Mutating a nanobody against a MarR family transcriptional regulator

The starting design was a 125-residue nanobody modeled against a MarR family transcriptional regulator from Rhodospirillales. It touched the target with all three complementarity-determining regions (CDRs), most extensively with CDR3. All structures and binding changes described here came from computation, and none was measured at the bench.

Target sequence: MFGVEDEATEAAVRAYVKLMRASHAVLARTQARLAAAGLTHVQLGVLEALLHLGPLTQRDLTRKLLTSPGNLTDVIDKLARRGLVERVQCPEDRRSVRVVLTADGRRFIEELFPRHAGDIAAAMGGLDGKDLAALDALLRRLGLAAAGD

Starting nanobody: QVQLQESGGGLVQAGGSLRLSCAASGRTSSIYAMGWFRQAPGKEREFVATISLISGYTYYTDSVKGRFTISRDNAKNTVYLQMNSLKPDDTAVYYCAAEDLLGYLIYSEGSYDYWGQGTQVTVSS

Backbone model:
């Protein structure tokens, strides 16, 4: 092993490198439509989470997207300036601020996502349905473990 | 890590009502949504209703809107499906499902990694 002490460590490093390189390749193949819509992948992730789960605090979004709080403040501000989301105080708890989709934001993501899903399907097309299911199960297990849940 | 247990199924006459319950146990802090799917004989499993455990927002398939109500009790990690004005076409095995941190589409069965064993609902004419 080239500076790696045991088989388990070597196997983890090999899988990690492949995960990182494969993810970058897939993101690159799905970037053009998002860029044309003026979105980053993180911005898309915020819109998807709000569509899926309804209003969320920034803490909820940070956890759902597995990202840092500082990263999301700027992301949410940019989406708000476009009129796609807004911050709303909870009527029952004024200390709680939630991010919500606007009507324009909902329409925007509902129109964009089916086309983006097609781009994702094409980018993932090197794997058949059986291999995609296996990858999905492994990534779910890895993601939950790494997130500490 | 998460176990789901349905209850409340049974036989009911058309126009009647049933209330399904689904209790979640195990590592429930990672569950963001819970919902119901159903599978009639000879058909694919289809989305019925889901509720965000974070916001309380609800989502329904068109054929049950106005008749079914999904609700939650977060303290008990339980969701309920109140089914009113039942029709023979509602006859199916009803499955509780839960979405974890990595789910992304509430109406897609692929977003749900935890499933109950199912409870039979039969609506007679």
């Amino acid at each position: 092993m080239f500076g790696v002490e045991d088989e388990a460590t070597e196997a983890a490093v090999r899988a990690y490198v492949k995960l990182m390189r494969a993810s970058h390749a897939v993101l690159a193949r799905t970037q053009a439509r998002l860029a044309a819509a003026g979105l980053t992948h993180v911005q898309l992730g915020v819109l998807e989470a709000l569509l899926h789960l309804g209003p969320l605090t920034q803490r909820d979004l940070t956890r759902k997207l597995l990202t840092s709080p500082g990263n999301l403040t700027d992301v949410i501000d940019k989406l708000a300036r476009r009129g796609l989301v807004e911050r709303v105080q909870c009527p029952e708890d004024r200390r709680s601020v939630r991010v919500v989709l606007t009507a324009d934001g909902r329409r925007f993501i509902e129109e964009l996502f089916p086309r983006h899903a097609g781009d994702i399907a094409a980018a993932m097309g090197g794997l058949d349905g059986k291999d995609l299911a296996a990858l999905d199960a492994l990534l779910r297990r890895l993601g939950l473990a790494a997130a500490g849940d | 890590q998460v176990q789901l247990q349905e209850s409340g199924g049974g036989l009911v006459q058309a126009g009647g009502s049933l209330r399904l319950s689904c209790a979640a146990s195990g590592r429930t802090s990672s569950i963001y949504a819970m919902g119901w799917f159903r599978q009639a004989p000879g058909k694919e499993r289809e989305f019925v209703a889901t509720i965000s455990l974070i916001s309380g927002y609800t989502y329904y398939t068109d054929s049950v809107k106005g008749r079914f109500t999904i609700s939650r009790d977060n303290a008990k990690n339980t969701v309920y499906l109140q089914m009113n004005s039942l029709k023979p076409d509602d006859t199916a095995v009803y499955y509780c499902a839960a979405e974890d941190l990595l789910g992304y589409l509430i109406y897609s069965e692929g977003s749900y990694d935890y499933w109950g064993q199912g409870t039979q609902v039969t609506v007679s004419s």

Residues are numbered sequentially along each chain, without an antibody numbering scheme. CDR2 lay against target residues Leu51 to Leu56, where a helix runs into a loop, while CDR1 reached the target's Leu53, Lys64 and Asp149. CDR3 hydrogen-bonded to the target's His52 and Lys64 and extended to a helix bearing Arg140, Gly143 and Leu144. There, binder residues Asp100 and Asp113 formed salt bridges with Arg140. Each round of mutation began from the best design so far, the current lead, and was judged against it.

Round 1 introduced I54P in CDR2, and modeling suggested that the binder gained affinity for the target. Like the isoleucine before it, Pro54 packed against the target's Leu56, and it added a hydrogen bond from its backbone to target Arg98, on a strand. In CDR3, Leu105 also came to rest on target His52. Proline restricts backbone rotation, so it may have held CDR2 in a suitable shape while preserving a nonpolar contact. This variant became the current lead.

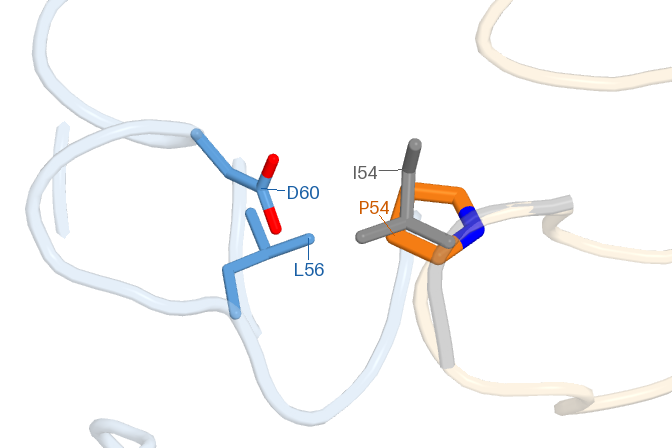
The I54P mutation near target Leu56 and Asp60, with the old side chain in gray, the new one in orange and target residues in blue. Here and below, any dashes link polar atoms that lie close in one sampled model; the text goes by what most predictions agree on, which may be fewer bonds.

In round 2, the neighboring S55F mutation was predicted to leave affinity about the same. Ser55 had hydrogen-bonded to the backbone of target Leu53 and packed against Gly54 and Pro55. Phenylalanine gave up that bond and spread across the target's Pro55, Leu56, Thr57, Cys90 and Arg98, while the binder's Pro54 lost its bond to Arg98. The wider packing apparently only offset the lost polar contacts, and Ser55 was kept.

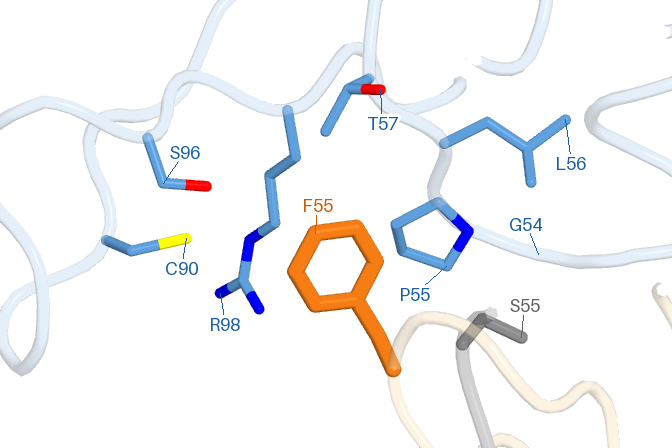
The S55F mutation, with target residues including Pro55, Leu56, Thr57, Cys90 and Arg98.

For L102F/L105Y, the CDR3 pair tested in round 3, predicted binding was higher. Leu102 had lain against target Arg140, Gly143 and Leu144. Phe102 kept the last two and reached Leu66 in place of Arg140, while Tyr105 packed on target His52 as the leucine had. An aromatic ring plausibly suited a surface made of leucines and a glycine, whose lack of a side chain leaves room for close approach. This round alone could not divide the credit, and both mutations were carried forward.

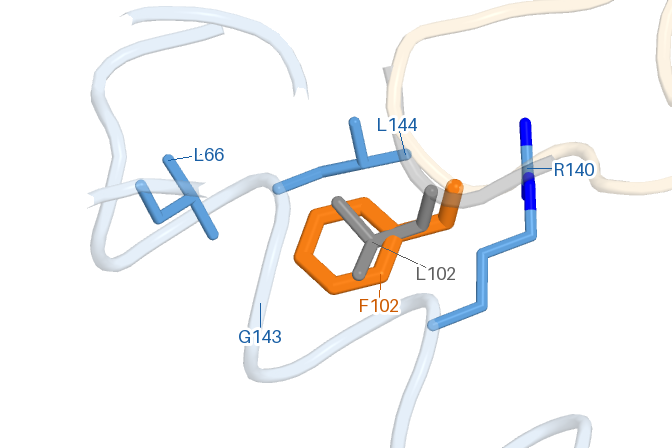
The L102F mutation among target Leu66, Arg140, Gly143 and Leu144.

Round 4 tested L101S, and next to the current lead this variant was expected to bind worse. The binder's residue 101 kept its backbone hydrogen bond to target Lys64, but serine lost the packing that leucine had made against the same residue. Lysine has a long hydrocarbon stem beneath its charged tip, and a small polar side chain probably covered too little of this surface. Leu101 stayed.

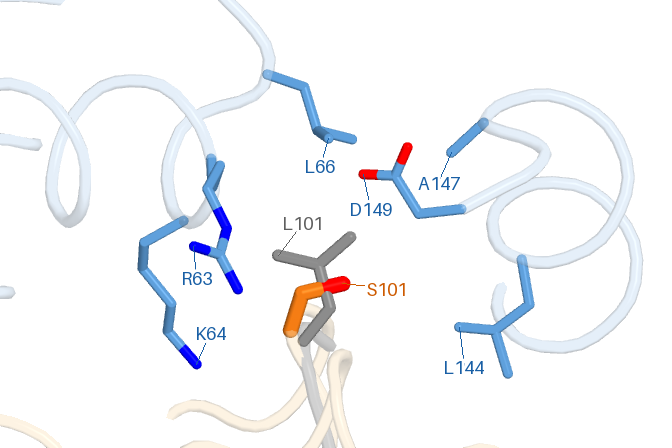
The L101S mutation, with target residues including Arg63, Lys64 and Leu66.

Upon Y105R/D113E in round 5, the binder retained its modeled affinity. Arg105 exchanged the tyrosine's packing on target His52 for a backbone hydrogen bond to it, and Glu113 preserved both the packing and the salt bridge with target Arg140. Elsewhere, the binder's Phe102 gained contact with Arg140, while its Tyr59, Asp100 and Tyr104 lost hydrogen bonds to the target's Leu51, Lys64 and Glu48, respectively. These shifts brought no net benefit, and neither mutation was adopted.

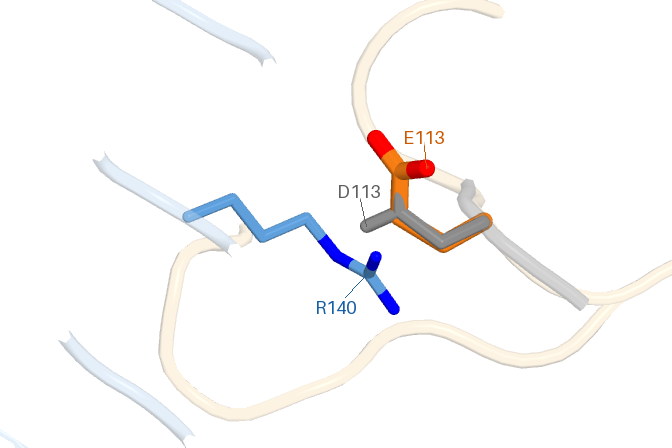
The D113E mutation of round 5 beside target Arg140.

Round 6 combined P54I/D100R, which severely compromised predicted affinity. The restored Ile54 packed on target Leu56 and Asp60. Asp100 had formed a salt bridge with target Arg140, a backbone hydrogen bond to Lys64 and a contact with Leu144, whereas Arg100 merely grazed Leu144 and Asp149. The binder's Leu101, Tyr104 and Asp113 also lost contacts. Placing a positive charge near Arg140 was a likely cause, but the variant also undid the favorable proline, so the loss could not be assigned to D100R alone. The lead was unchanged.

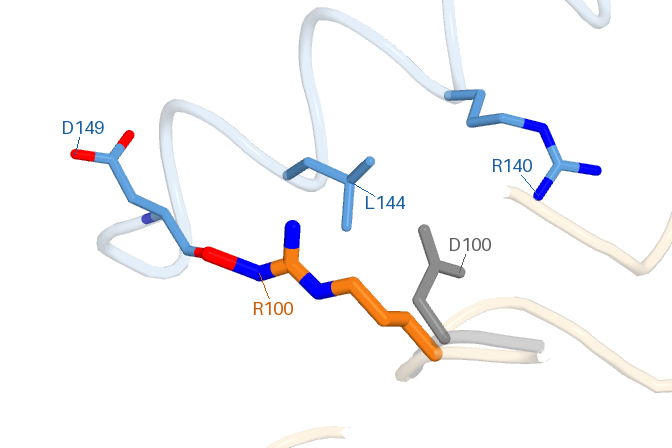
The D100R mutation near target Arg140, Leu144 and Asp149.

For G103A, in round 7, computed binding was lower. Ala103 kept the glycine's backbone hydrogen bond to target Lys64. Farther off, the binder's Phe102 gained contact with target Arg140, and Tyr114 lost its hydrogen bond to that residue. Glycine fits tight spaces and adopts backbone angles that other residues resist, so even an added methyl group may have disturbed CDR3. Gly103 was retained.

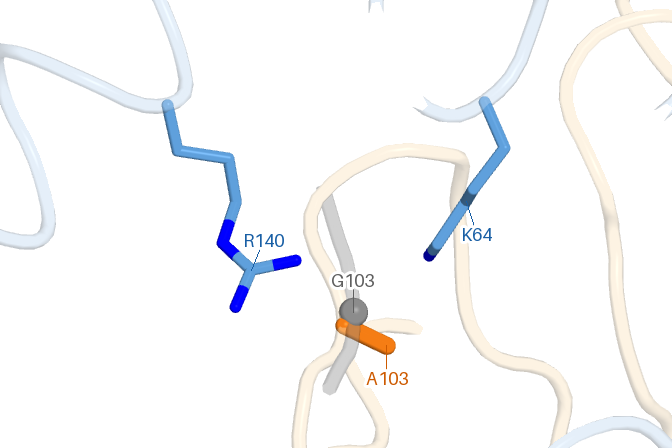
The G103A mutation with target Lys64 and Arg140.

The F102K variant of round 8 was predicted to bind far worse than the current lead. The model could not place it on the target with confidence, so its contacts could not be read. Phe102 had packed against target Leu66, Gly143 and Leu144. A lysine would bring a charge to that nonpolar patch, close to the like charge of target Arg140, which may explain the severity. The variant was discarded.

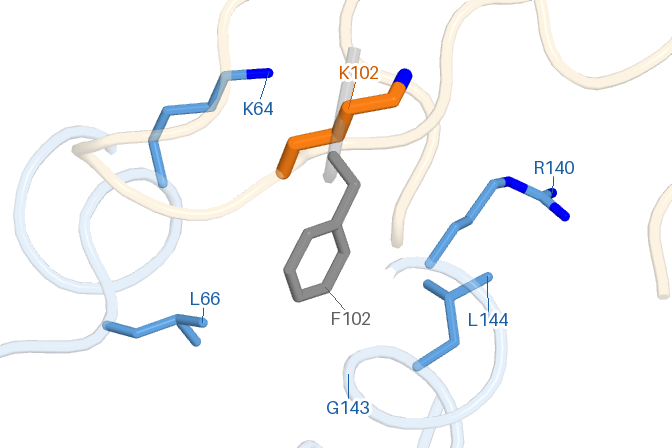
The F102K variant laid onto the earlier design's pose, with target Lys64, Leu66, Arg140, Gly143 and Leu144.

Round 9 tested D113E by itself, and modeling indicated that affinity was preserved. The longer Glu113 kept the salt bridge to target Arg140 but no longer packed against it. The binder's Arg27 and Phe102 gained contacts, while Tyr59 and Asp100 lost hydrogen bonds. Either acid evidently served at position 113, and comparison with round 5 suggested that Y105R had also made little difference. The lead kept Asp113.

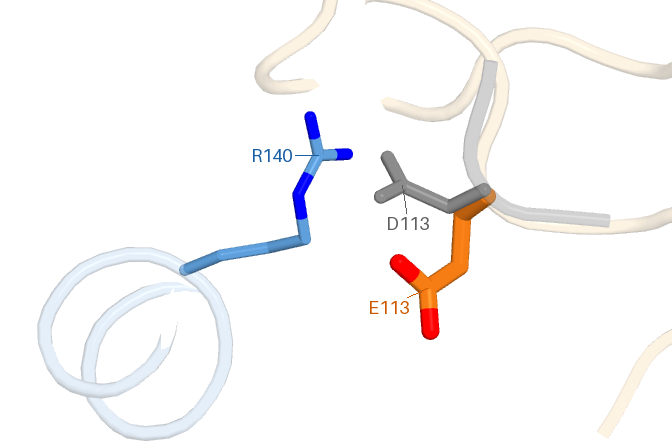
The D113E mutation of round 9 beside target Arg140.

In round 10, the F102E mutation reduced predicted affinity. Glu102 touched only target Gly143, abandoning Leu66 and Leu144. The binder's Tyr32 gained contact with target Asp60, but both the Asp100 salt bridge and the Tyr114 hydrogen bond to target Arg140 disappeared. Glutamate was less damaging than lysine, perhaps because Arg140 would not repel it, yet neither charge appeared to suit a patch of leucines. Phe102 remained.

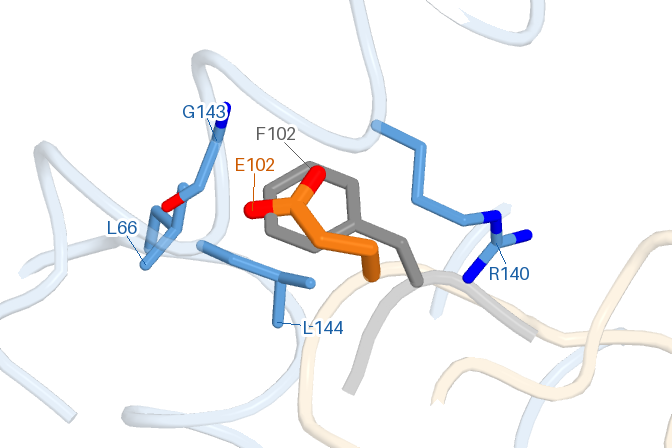
The F102E mutation among target Leu66, Arg140, Gly143 and Leu144.

For Y59V/I106V, in round 11, modeled binding was steady. In CDR2, Tyr59 had hydrogen-bonded to the backbone of target Leu51 and His52, and in CDR3, Ile106 had packed on His52. Neither valine maintained contact with the target, and the binder's Tyr57 shifted its packing from target Pro55 to Leu53. The lost interactions seemed dispensable, a reminder that a contact seen in a structure need not contribute much. With nothing gained, the lead stood.

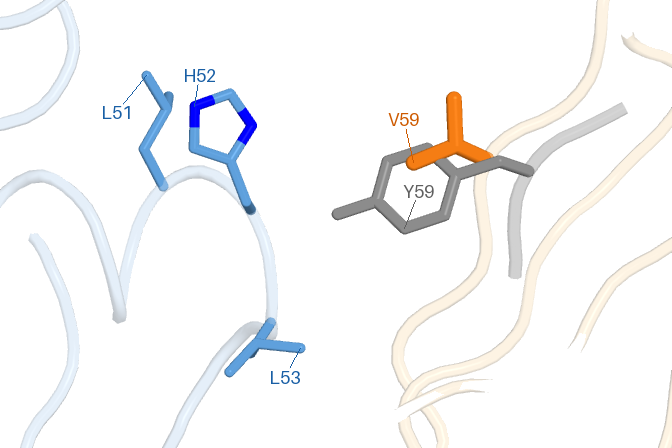
The Y59V mutation near target Leu51, His52 and Leu53.

Round 12 made Y32Q in CDR1, and next to the current lead the variant was predicted to bind better. Gln32 packed against target Leu53 just as tyrosine had. The binder's Tyr59 moved a hydrogen bond from the backbone of target Leu51 to that of Gly54, and Phe102 gained contact with Arg140. Meanwhile, the binder's Asp100 lost its bond to target Lys64, and Leu101 its packing there. These exchanges did not clearly explain the gain, although a slimmer side chain may have let the loops settle more comfortably. The variant became the new lead.

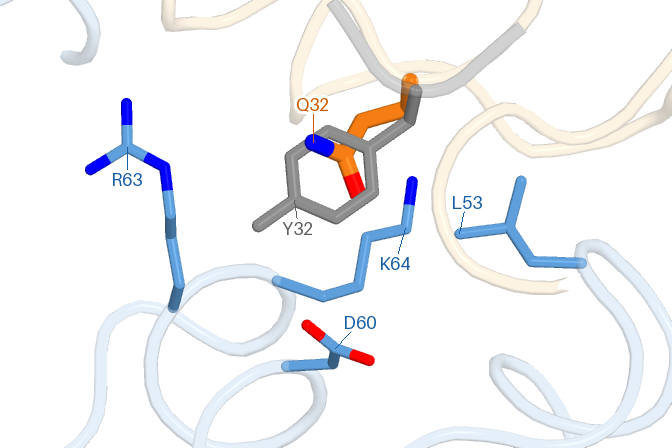
The Y32Q mutation with target Leu53, Asp60, Arg63 and Lys64.

Modeling of Q32W/S52L in round 13 suggested that the binder lost much of its affinity, and no reliable bound arrangement emerged. The binder's Gln32 and Ser52 had both packed on target Leu53, and Ser52, in CDR2, had also hydrogen-bonded to its backbone. Enlarging both residues may have crowded this spot, and leucine has no hydroxyl to offer. The two effects could not be separated, and both mutations were dropped.

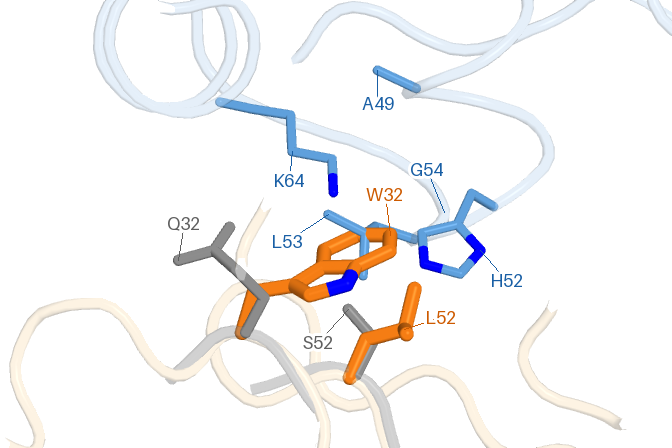
The Q32W/S52L variant laid onto the earlier design's pose, with target residues including His52, Leu53, Gly54 and Lys64.

The D100E mutation of round 14 sharply lowered predicted affinity and left the binder's placement uncertain. Asp100 had packed against target Arg140 and Leu144 while forming a salt bridge with the arginine. Glutamate carries the same charge on a chain one methylene longer, so the problem was presumably geometric. The substitution tolerated at binder position 113 was thus poorly accepted at position 100, although both faced the same arginine. Asp100 was kept.

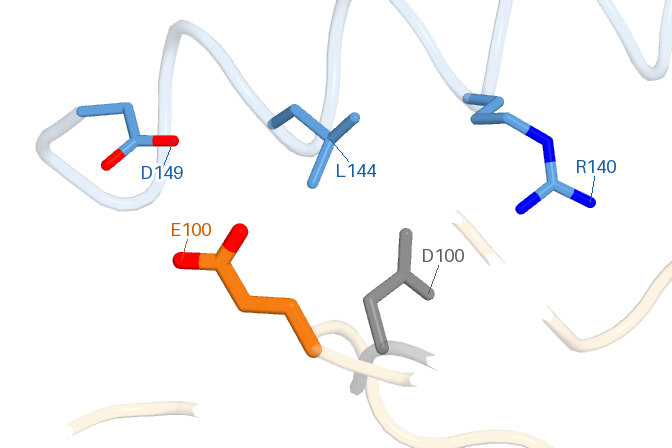
The D100E mutation near target Arg140, Leu144 and Asp149.

For G103P, in round 15, computed binding was far lower, again without a dependable model of the complex. Gly103 had hydrogen-bonded to target Lys64 through its backbone. Proline adds bulk, removes the amide hydrogen and tightly limits backbone angles. Together with the milder loss for alanine, this suggested that the position needed the small size or flexibility of glycine, which stayed in the lead.

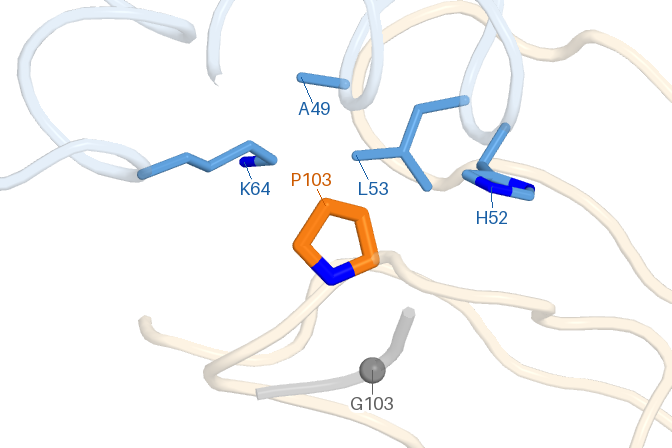
The G103P mutation with target Ala49, His52, Leu53 and Lys64.

Round 16 restored the original leucine with F102L, and this variant was expected to bind worse than the current lead. Leu102 still packed on target Arg140, Gly143 and Leu144, but it did not reach Leu66 as phenylalanine had. This isolated a benefit of the aromatic ring, which round 3 could not do, and suggested that nonpolar character had to be combined with enough reach. Phe102 was retained.

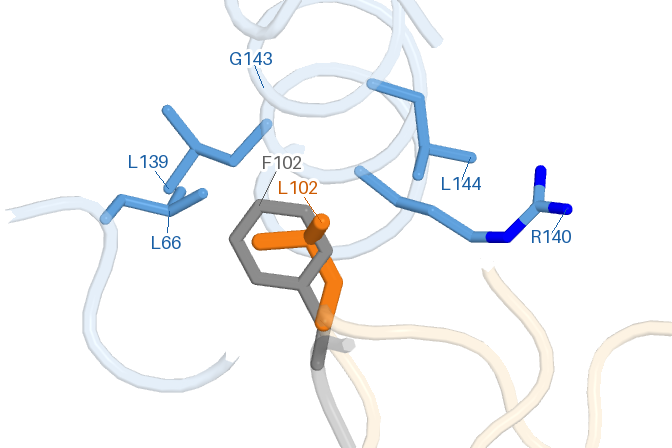
The F102L mutation among target Leu66, Leu139, Arg140, Gly143 and Leu144.

The best design overall was therefore the lead from round 12, carrying Y32Q/I54P/L102F/L105Y. It was predicted to bind far better than the starting nanobody, and its interface was modeled with confidence.

Final nanobody: QVQLQESGGGLVQAGGSLRLSCAASGRTSSIQAMGWFRQAPGKEREFVATISLPSGYTYYTDSVKGRFTISRDNAKNTVYLQMNSLKPDDTAVYYCAAEDLFGYYIYSEGSYDYWGQGTQVTVSS

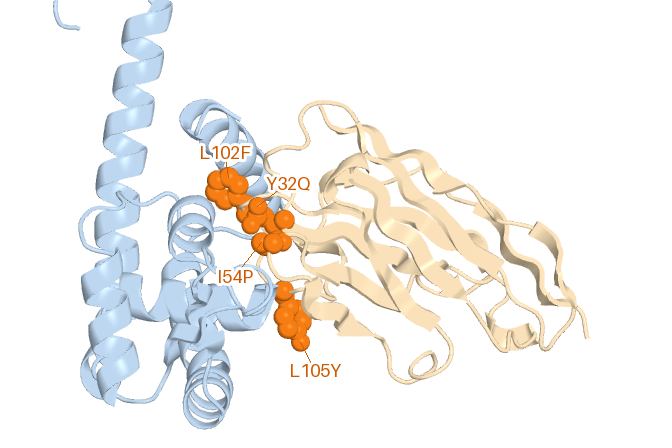
The final complex, with the target in pale blue, the binder in pale orange and the side chains that differ from the start as orange spheres.

For this target, the predictions favored an interface centered on binder residues 100 to 103. They called for a short acid, Asp100, against target Arg140, a nonpolar Leu101 beside target Arg63 and Lys64, an aromatic Phe102 spanning target Leu66, Gly143 and Leu144, and glycine at position 103. Outside CDR3, they favored Pro54 against target Leu56 and Gln32 against target Leu53, where the binder's small, hydrogen-bonding Ser52 was worth keeping. Binder position 113 accepted either acid, and positions 55, 59, 105 and 106 tolerated the replacements tried. The changes to avoid, according to the models, were a longer or probably a positive residue at 100, serine at 101, a charged or smaller residue at 102, alanine or proline at 103, and added bulk at 32 and 52 together.